Side-chain replacements in a minibinder

The target is the myelin-associated glycoprotein-like protein from Ovalentaria.

Target sequence: MDSHLFITAPKKMEALSGSCLHIPCNFTAKPEDEFNSTRQTFGVWMKSDSRFAVNPNNVVFNSSGRVNKYPMNITGNLSQKNCSTLFSNLTTSHTDTYFFRVENWPYIATALCDPLQITVKDSPWSPSIHISAGDLKEKQSVSITCSALTPCPHSPPQLTWNLHPDSHSETEENTDGTFTTKLQQNITLSHTHDGYNISCSATYPVNGGRNKTAETQQTLSVSCK

Starting binder sequence: MIKEIIEKFPDNTAEAFKLIRKLIENVPITQEKLEKIFKENGYELSYDTKDELRELFKEVRSR

Every structure and binding outcome here is computed, not measured.

1. Q: Would K18G+T49E be worth keeping for binding? A: No, predicted binding falls far below that of the starting design, which remains the incumbent. Binder K18, in helix 2, lies against target P56 and hydrogen-bonds to target N57, while binder T49, in helix 4, grazes target I108. The mutant cannot be placed reliably. Losing the lysine's contacts, loosening a helix with glycine or putting charge beside isoleucine could each contribute.

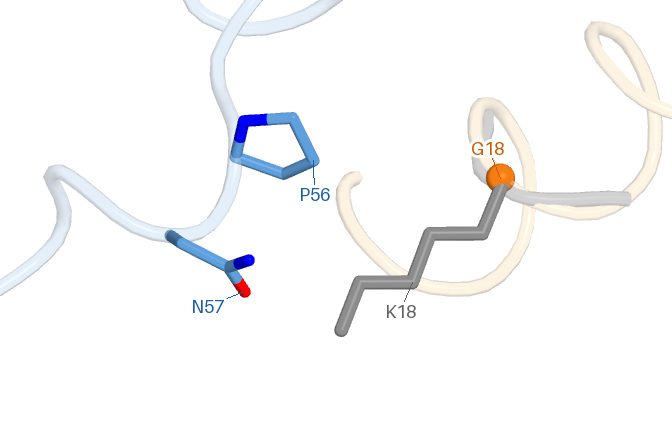
K18G overlaid on the incumbent's pose near target P56 and N57, with the old side chain gray, the new residue orange and target residues blue. Only one of the repeated predictions is pictured each time, with dashes for its possible hydrogen bonds; some don't hold up in repeat predictions, and the text doesn't count them.

2. Q: Suppose you order F17L+E52D: should it bind better or worse than the incumbent? A: Far worse, by prediction. Binder F17, in helix 2, rests on target F52 and A53, and binder E52, in helix 4, forms a salt bridge with target R101. No dependable binding arrangement emerges for the mutant. Both replacements shorten a side chain, so lost reach is plausible, but neither can be singled out.

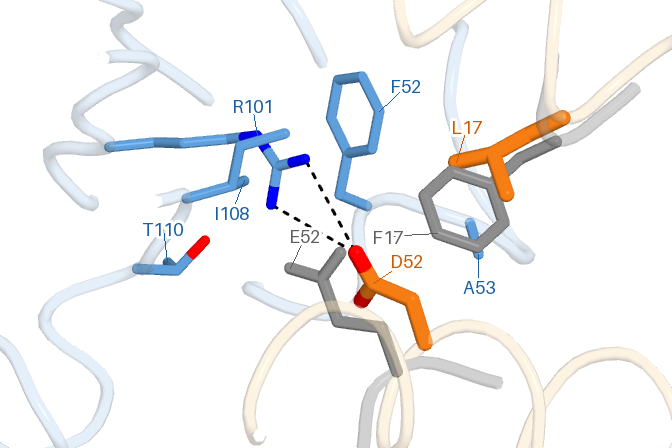
F17L+E52D beside target F52, A53 and R101.

3. Q: Might D48G be expected to bind more poorly? A: No, it is predicted to bind better, and it becomes the incumbent. Binder D48, in helix 4, hydrogen-bonds to target H4 and touches target A109, whereas glycine only brushes target H4 and I108. Elsewhere, binder D51 now hydrogen-bonds to target H4, binder S46 bonds to the backbone of target P106, and binder F17 reaches target I108. Removing the side chain may let its neighbours settle closer.

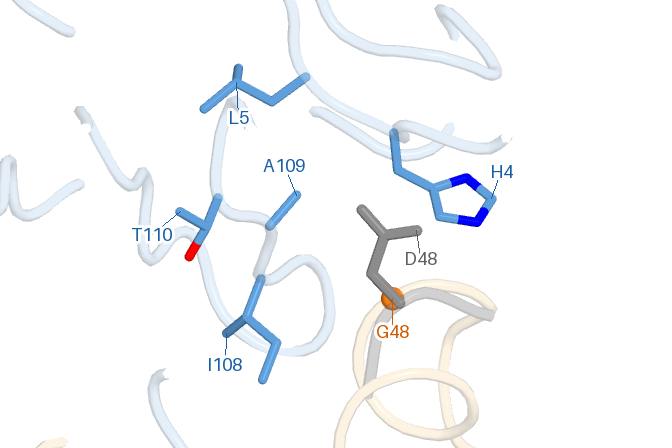
D48G with target H4, I108 and A109.

4. Q: If F17R were adopted, would it earn its place? A: No, modelled binding declines steeply. Binder F17 covers a nonpolar patch made of target F52, A53 and I108, and with arginine there the binder finds no convincing position. A charged group probably suits this patch poorly, especially with target R101 nearby.

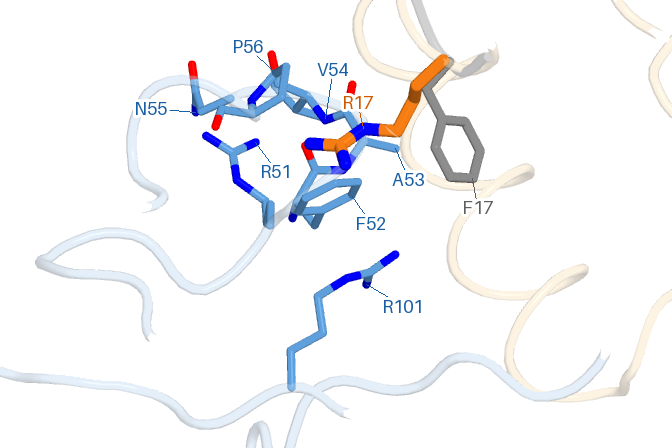
F17R overlaid on the incumbent's pose near target F52, A53 and R101.

5. Q: Does E52Q+L56E bind better or worse than the incumbent? A: Much worse, according to the computation. In helix 4, binder E52 pairs with target R101 and binder L56 sits against target A53. The mutant's placement is uncertain. Glutamine removes the charge needed for the salt bridge, while glutamate brings charge to a nonpolar contact, and either could be costly.

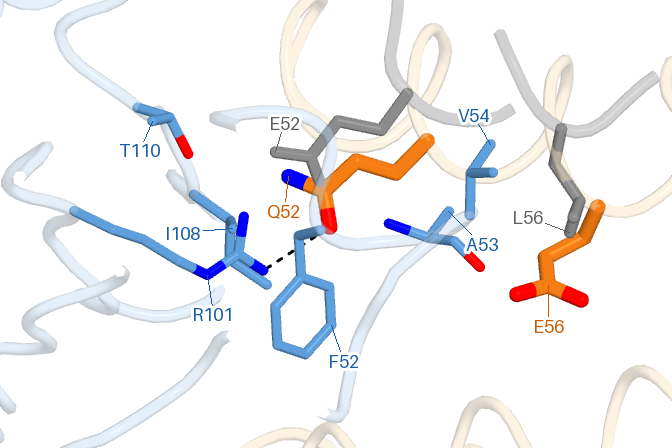
E52Q+L56E beside target A53, V54 and R101.

6. Q: Should we expect poorer binding from P10S+T13I? A: No, predicted binding is similar, and the incumbent stays. Binder P10, in helix 1, leans on target W105, which serine hardly reaches. Binder T13, in helix 2, touches target F52 and hydrogen-bonds to target E103. Isoleucine loses that bond but extends the packing to target W105 and I108, and binder D11 gains a salt bridge with target R66. Gains and losses may cancel.

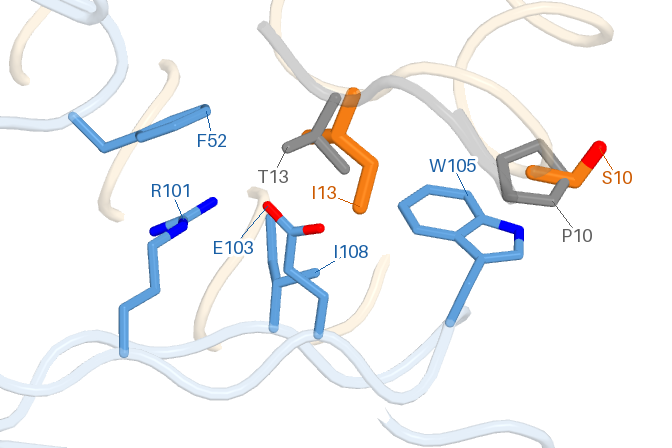
P10S+T13I with target F52, E103, W105 and I108.

7. Q: Would binding benefit from keeping F9E+P10D? A: No, it is predicted to drop sharply. Binder F9 and P10 both press against target W105 from helix 1. The acidic pair yields no trustworthy model of the complex, plausibly because carboxylates prefer water to the face of a tryptophan. Their separate effects are unknown.

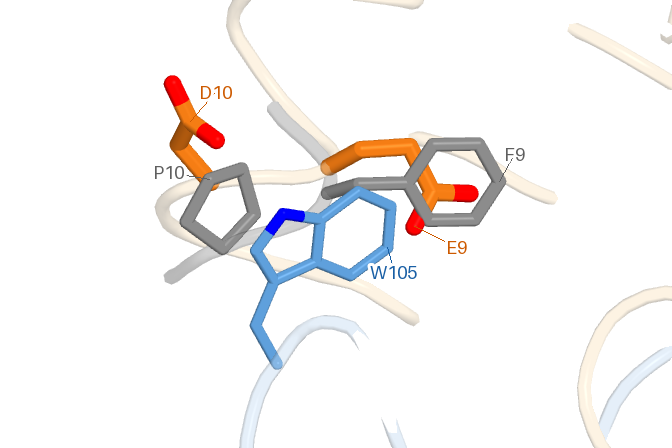
F9E+P10D beside target W105.

8. Q: If you order T13R+A14V, are you getting a better or a worse binder? A: A far worse one, by prediction. Binder T13 and A14 both meet target F52 from helix 2, and the threonine also bonds to target E103. The mutant has no well-defined docking position. Enlarging these adjacent residues may crowd the surface, and valine also favors helices less than alanine does.

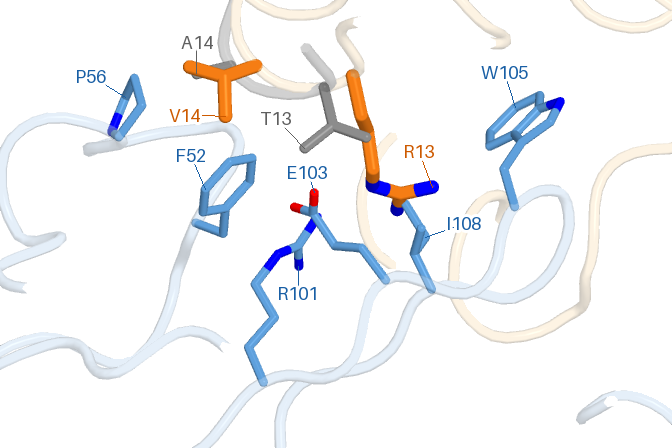
T13R+A14V overlaid on the incumbent's pose near target F52, E103 and W105.

9. Q: Might A14W+E59Y bind more poorly? A: Yes, much poorer binding is expected. Binder W14 keeps alanine's contact with target F52 and adds target P56. In helix 4, binder Y59 still touches target V54 but lacks glutamate's salt bridge to target R51. Although new packing appears elsewhere, binder F17 loses target I108 and binder K18 loses target P56. Bulk may be shifting helix 2, and the missing charge may also matter.

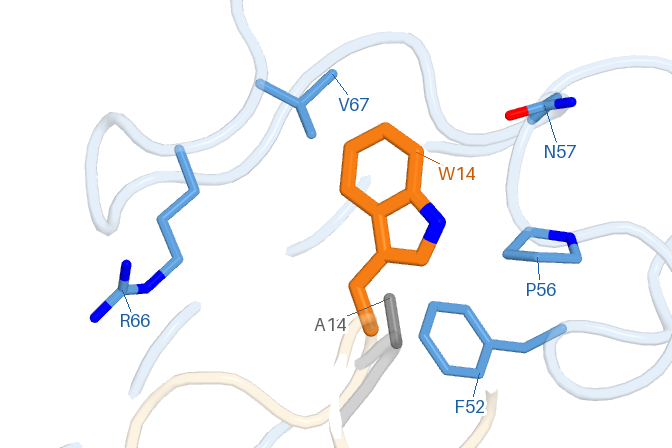
A14W with target F52, P56 and N57.

10. Q: Is E52I worth adopting? A: No, computed binding declines greatly. Isoleucine cannot reproduce the salt bridge from binder E52 to target R101, and the complex is no longer modelled with confidence. Because this replacement comes alone, it is good evidence that the position favors an acidic partner for the arginine.

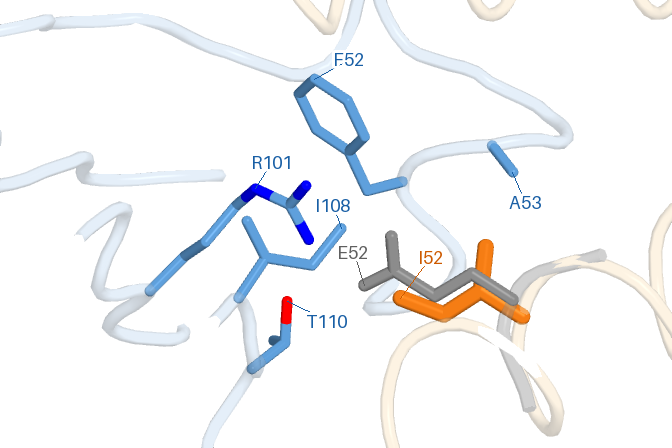
E52I overlaid on the incumbent's pose near target R101, I108 and T110.

11. Q: Is D11W+E52W a better or a worse choice than the incumbent? A: Worse, with a large predicted drop in binding. Binder D11, in helix 1, only skims target Q40 and R66, whereas binder E52 holds the salt bridge to target R101. Where the mutant sits is unclear. Losing that bridge could be enough, as E52I suggests, so we learn little about binder position 11.

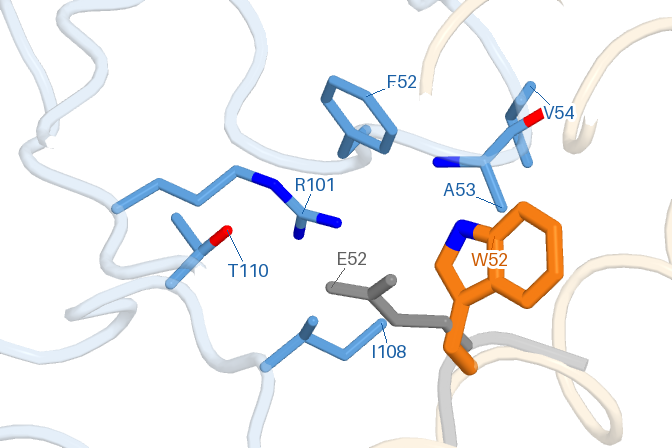
E52W overlaid on the incumbent's pose near target F52, R101 and I108.

12. Q: Would you expect F17M+L45F to weaken binding? A: Yes, weaker binding is predicted. Binder M17 retains target F52 and A53 but loses the phenylalanine's contact with target I108. Binder L45, in a loop, grazes target W105, while its replacement makes no lasting contact. Binder K18 regains its hydrogen bond to target N57. Methionine may cover the nonpolar patch less fully than a ring, though the loop replacement could share the blame.

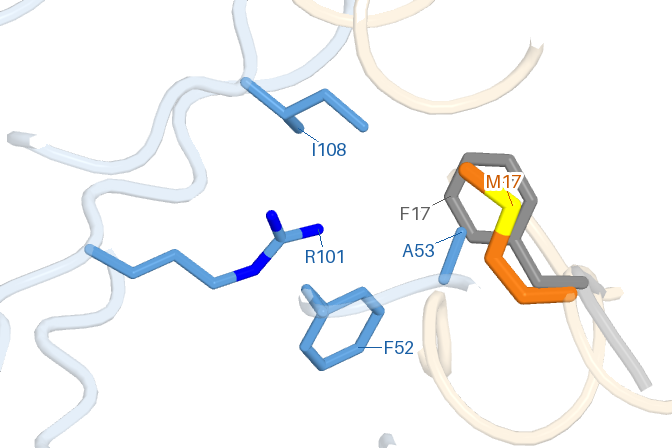
F17M beside target F52, A53 and I108.

13. Q: If T13Y were adopted, would it be worth keeping? A: No, predicted binding falls a long way. Tyrosine touches target W105 and I108 as well as F52 and E103, but loses threonine's hydrogen bond. Binder A14, K18 and E59 also lose their respective contacts with target F52, P56 and R51. Since the isoleucine mutant tolerates losing the same hydrogen bond, the ring's bulk is the likelier cause.

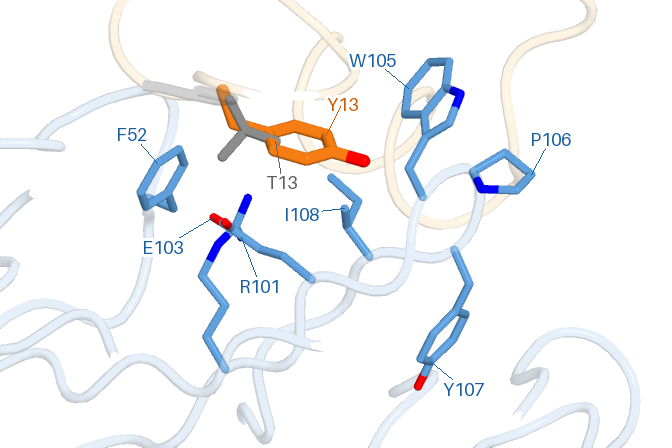
T13Y with target F52, E103, W105 and I108.

14. Q: Suppose you order T13L+E55Q: better binding or worse? A: Neither, it is predicted to be about the same, so the incumbent stands. Binder L13 trades the hydrogen bond to target E103 for packing against target W105 and I108. Binder position 55, in helix 4, still only brushes target R51 and V54, and now L112. Other contacts come and go, and the added packing may just offset the losses.

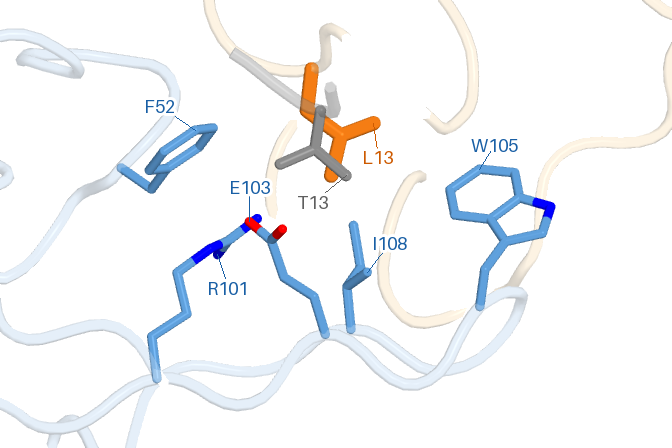
T13L beside target F52, E103, W105 and I108.

15. Q: Might D11E+E55D bind the target more poorly? A: No, modelled binding improves, and both replacements join D48G in the incumbent. Binder position 11 goes from glancing contacts with target Q40 and R66 to a hydrogen bond between its own backbone and R66. Binder D55 settles against target R51, which glutamate scarcely meets. Charge is unchanged, suggesting a finer fit to the arginines, though either replacement could be responsible.

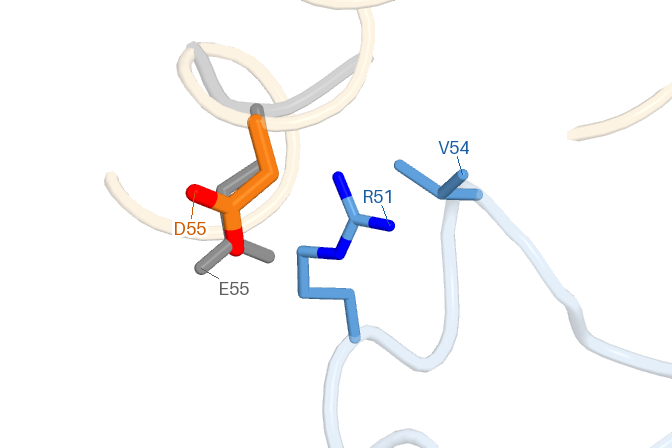
E55D with target R51 and V54.

16. Q: Does F9A+N12E deserve to be kept? A: No, predicted binding declines. Binder A9 still touches target W105, and binder position 12, in a loop, adds a salt bridge to its packing against target R66. Despite other gains, binder T13 loses target F52 and its hydrogen bond to target E103, and binder D55 loses target R51. The new bridge apparently cannot make up for these shifts or for the missing ring.

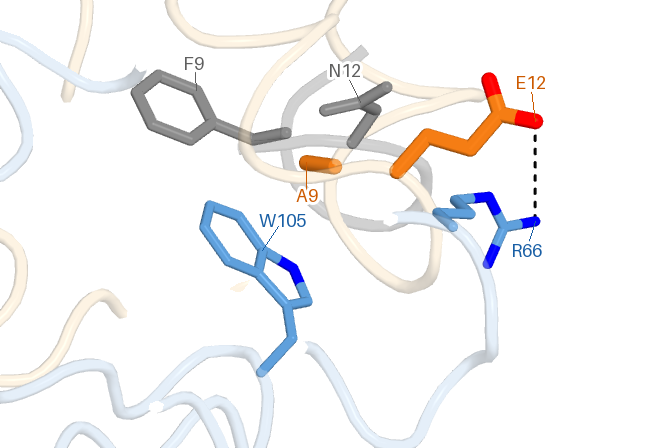
F9A+N12E beside target R66 and W105.

17. Q: Does Y43M+E52D bind better or worse than the incumbent? A: Better, by prediction, and both replacements are carried forward. In the binder's loop, M43 nestles against target W105, which tyrosine only grazes, and binder T13 exchanges target F52 for W105. Binder D52 preserves the salt bridge to target R101. Flexible methionine may fit the tryptophan better, but its effect is not isolated. Aspartate's reach here suggests that F17L hurts mutant 2, although the surrounding sequence differs.

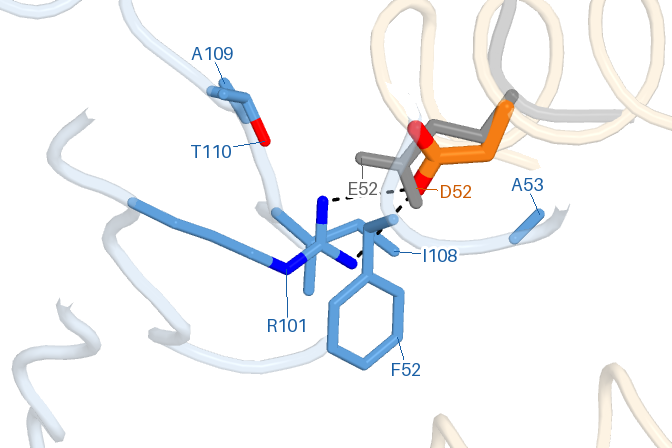
E52D with target R101, I108 and T110.

18. Q: Should we expect poorer binding from F9S? A: Yes, computed binding is poorer, and the incumbent stays. Serine still contacts target W105, but offers much less nonpolar surface than phenylalanine. Binder T13 regains target F52, while binder A14 loses it, binder F17 loses target I108, and the backbone of binder Y47 loses a hydrogen bond to target E34. The ring may help seat the wider interface.

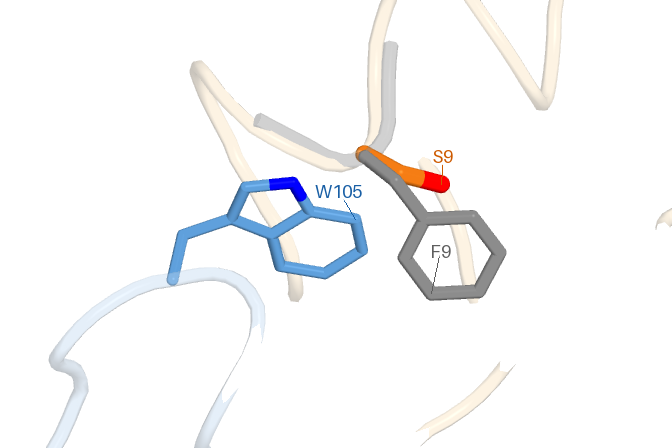
F9S beside target W105.

The best design carries D11E+Y43M+D48G+E52D+E55D. It is predicted to bind far better than the start, and its interface is modelled with confidence.

Final binder sequence: MIKEIIEKFPENTAEAFKLIRKLIENVPITQEKLEKIFKENGMELSYGTKDDLRDLFKEVRSR

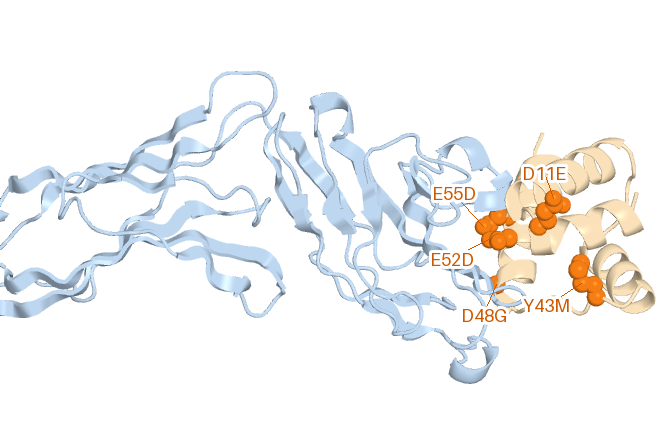
The whole final complex, with the target pale blue, the binder pale orange and the side chains that differ from the start as orange spheres.

What, then, does this target want? The predictions favor nonpolar cover for its exposed hydrophobic residues. Binder F17 lies across target F52, A53 and I108, supported by binder A14 and L56, while binder F9, P10 and M43 gather around target W105. Binder position 13 appears to suit a modest side chain: threonine bonds to target E103, and mutants containing isoleucine or leucine fare about as well.

Around that core, the predictions favor acids facing the target's arginines: binder D52 at target R101, binder D55 and E59 at target R51, and binder E11, through its backbone, at target R66. They also prefer glycine to aspartate at binder position 48, where giving up a side chain accompanies new hydrogen bonds from binder S46 and D51.

They disfavor charge on the nonpolar patches, a small residue at binder position 9, loss of the acid at 52, and very bulky residues at 13 and possibly 14. An added contact, even a salt bridge, need not improve predicted binding when established contacts are lost along the way.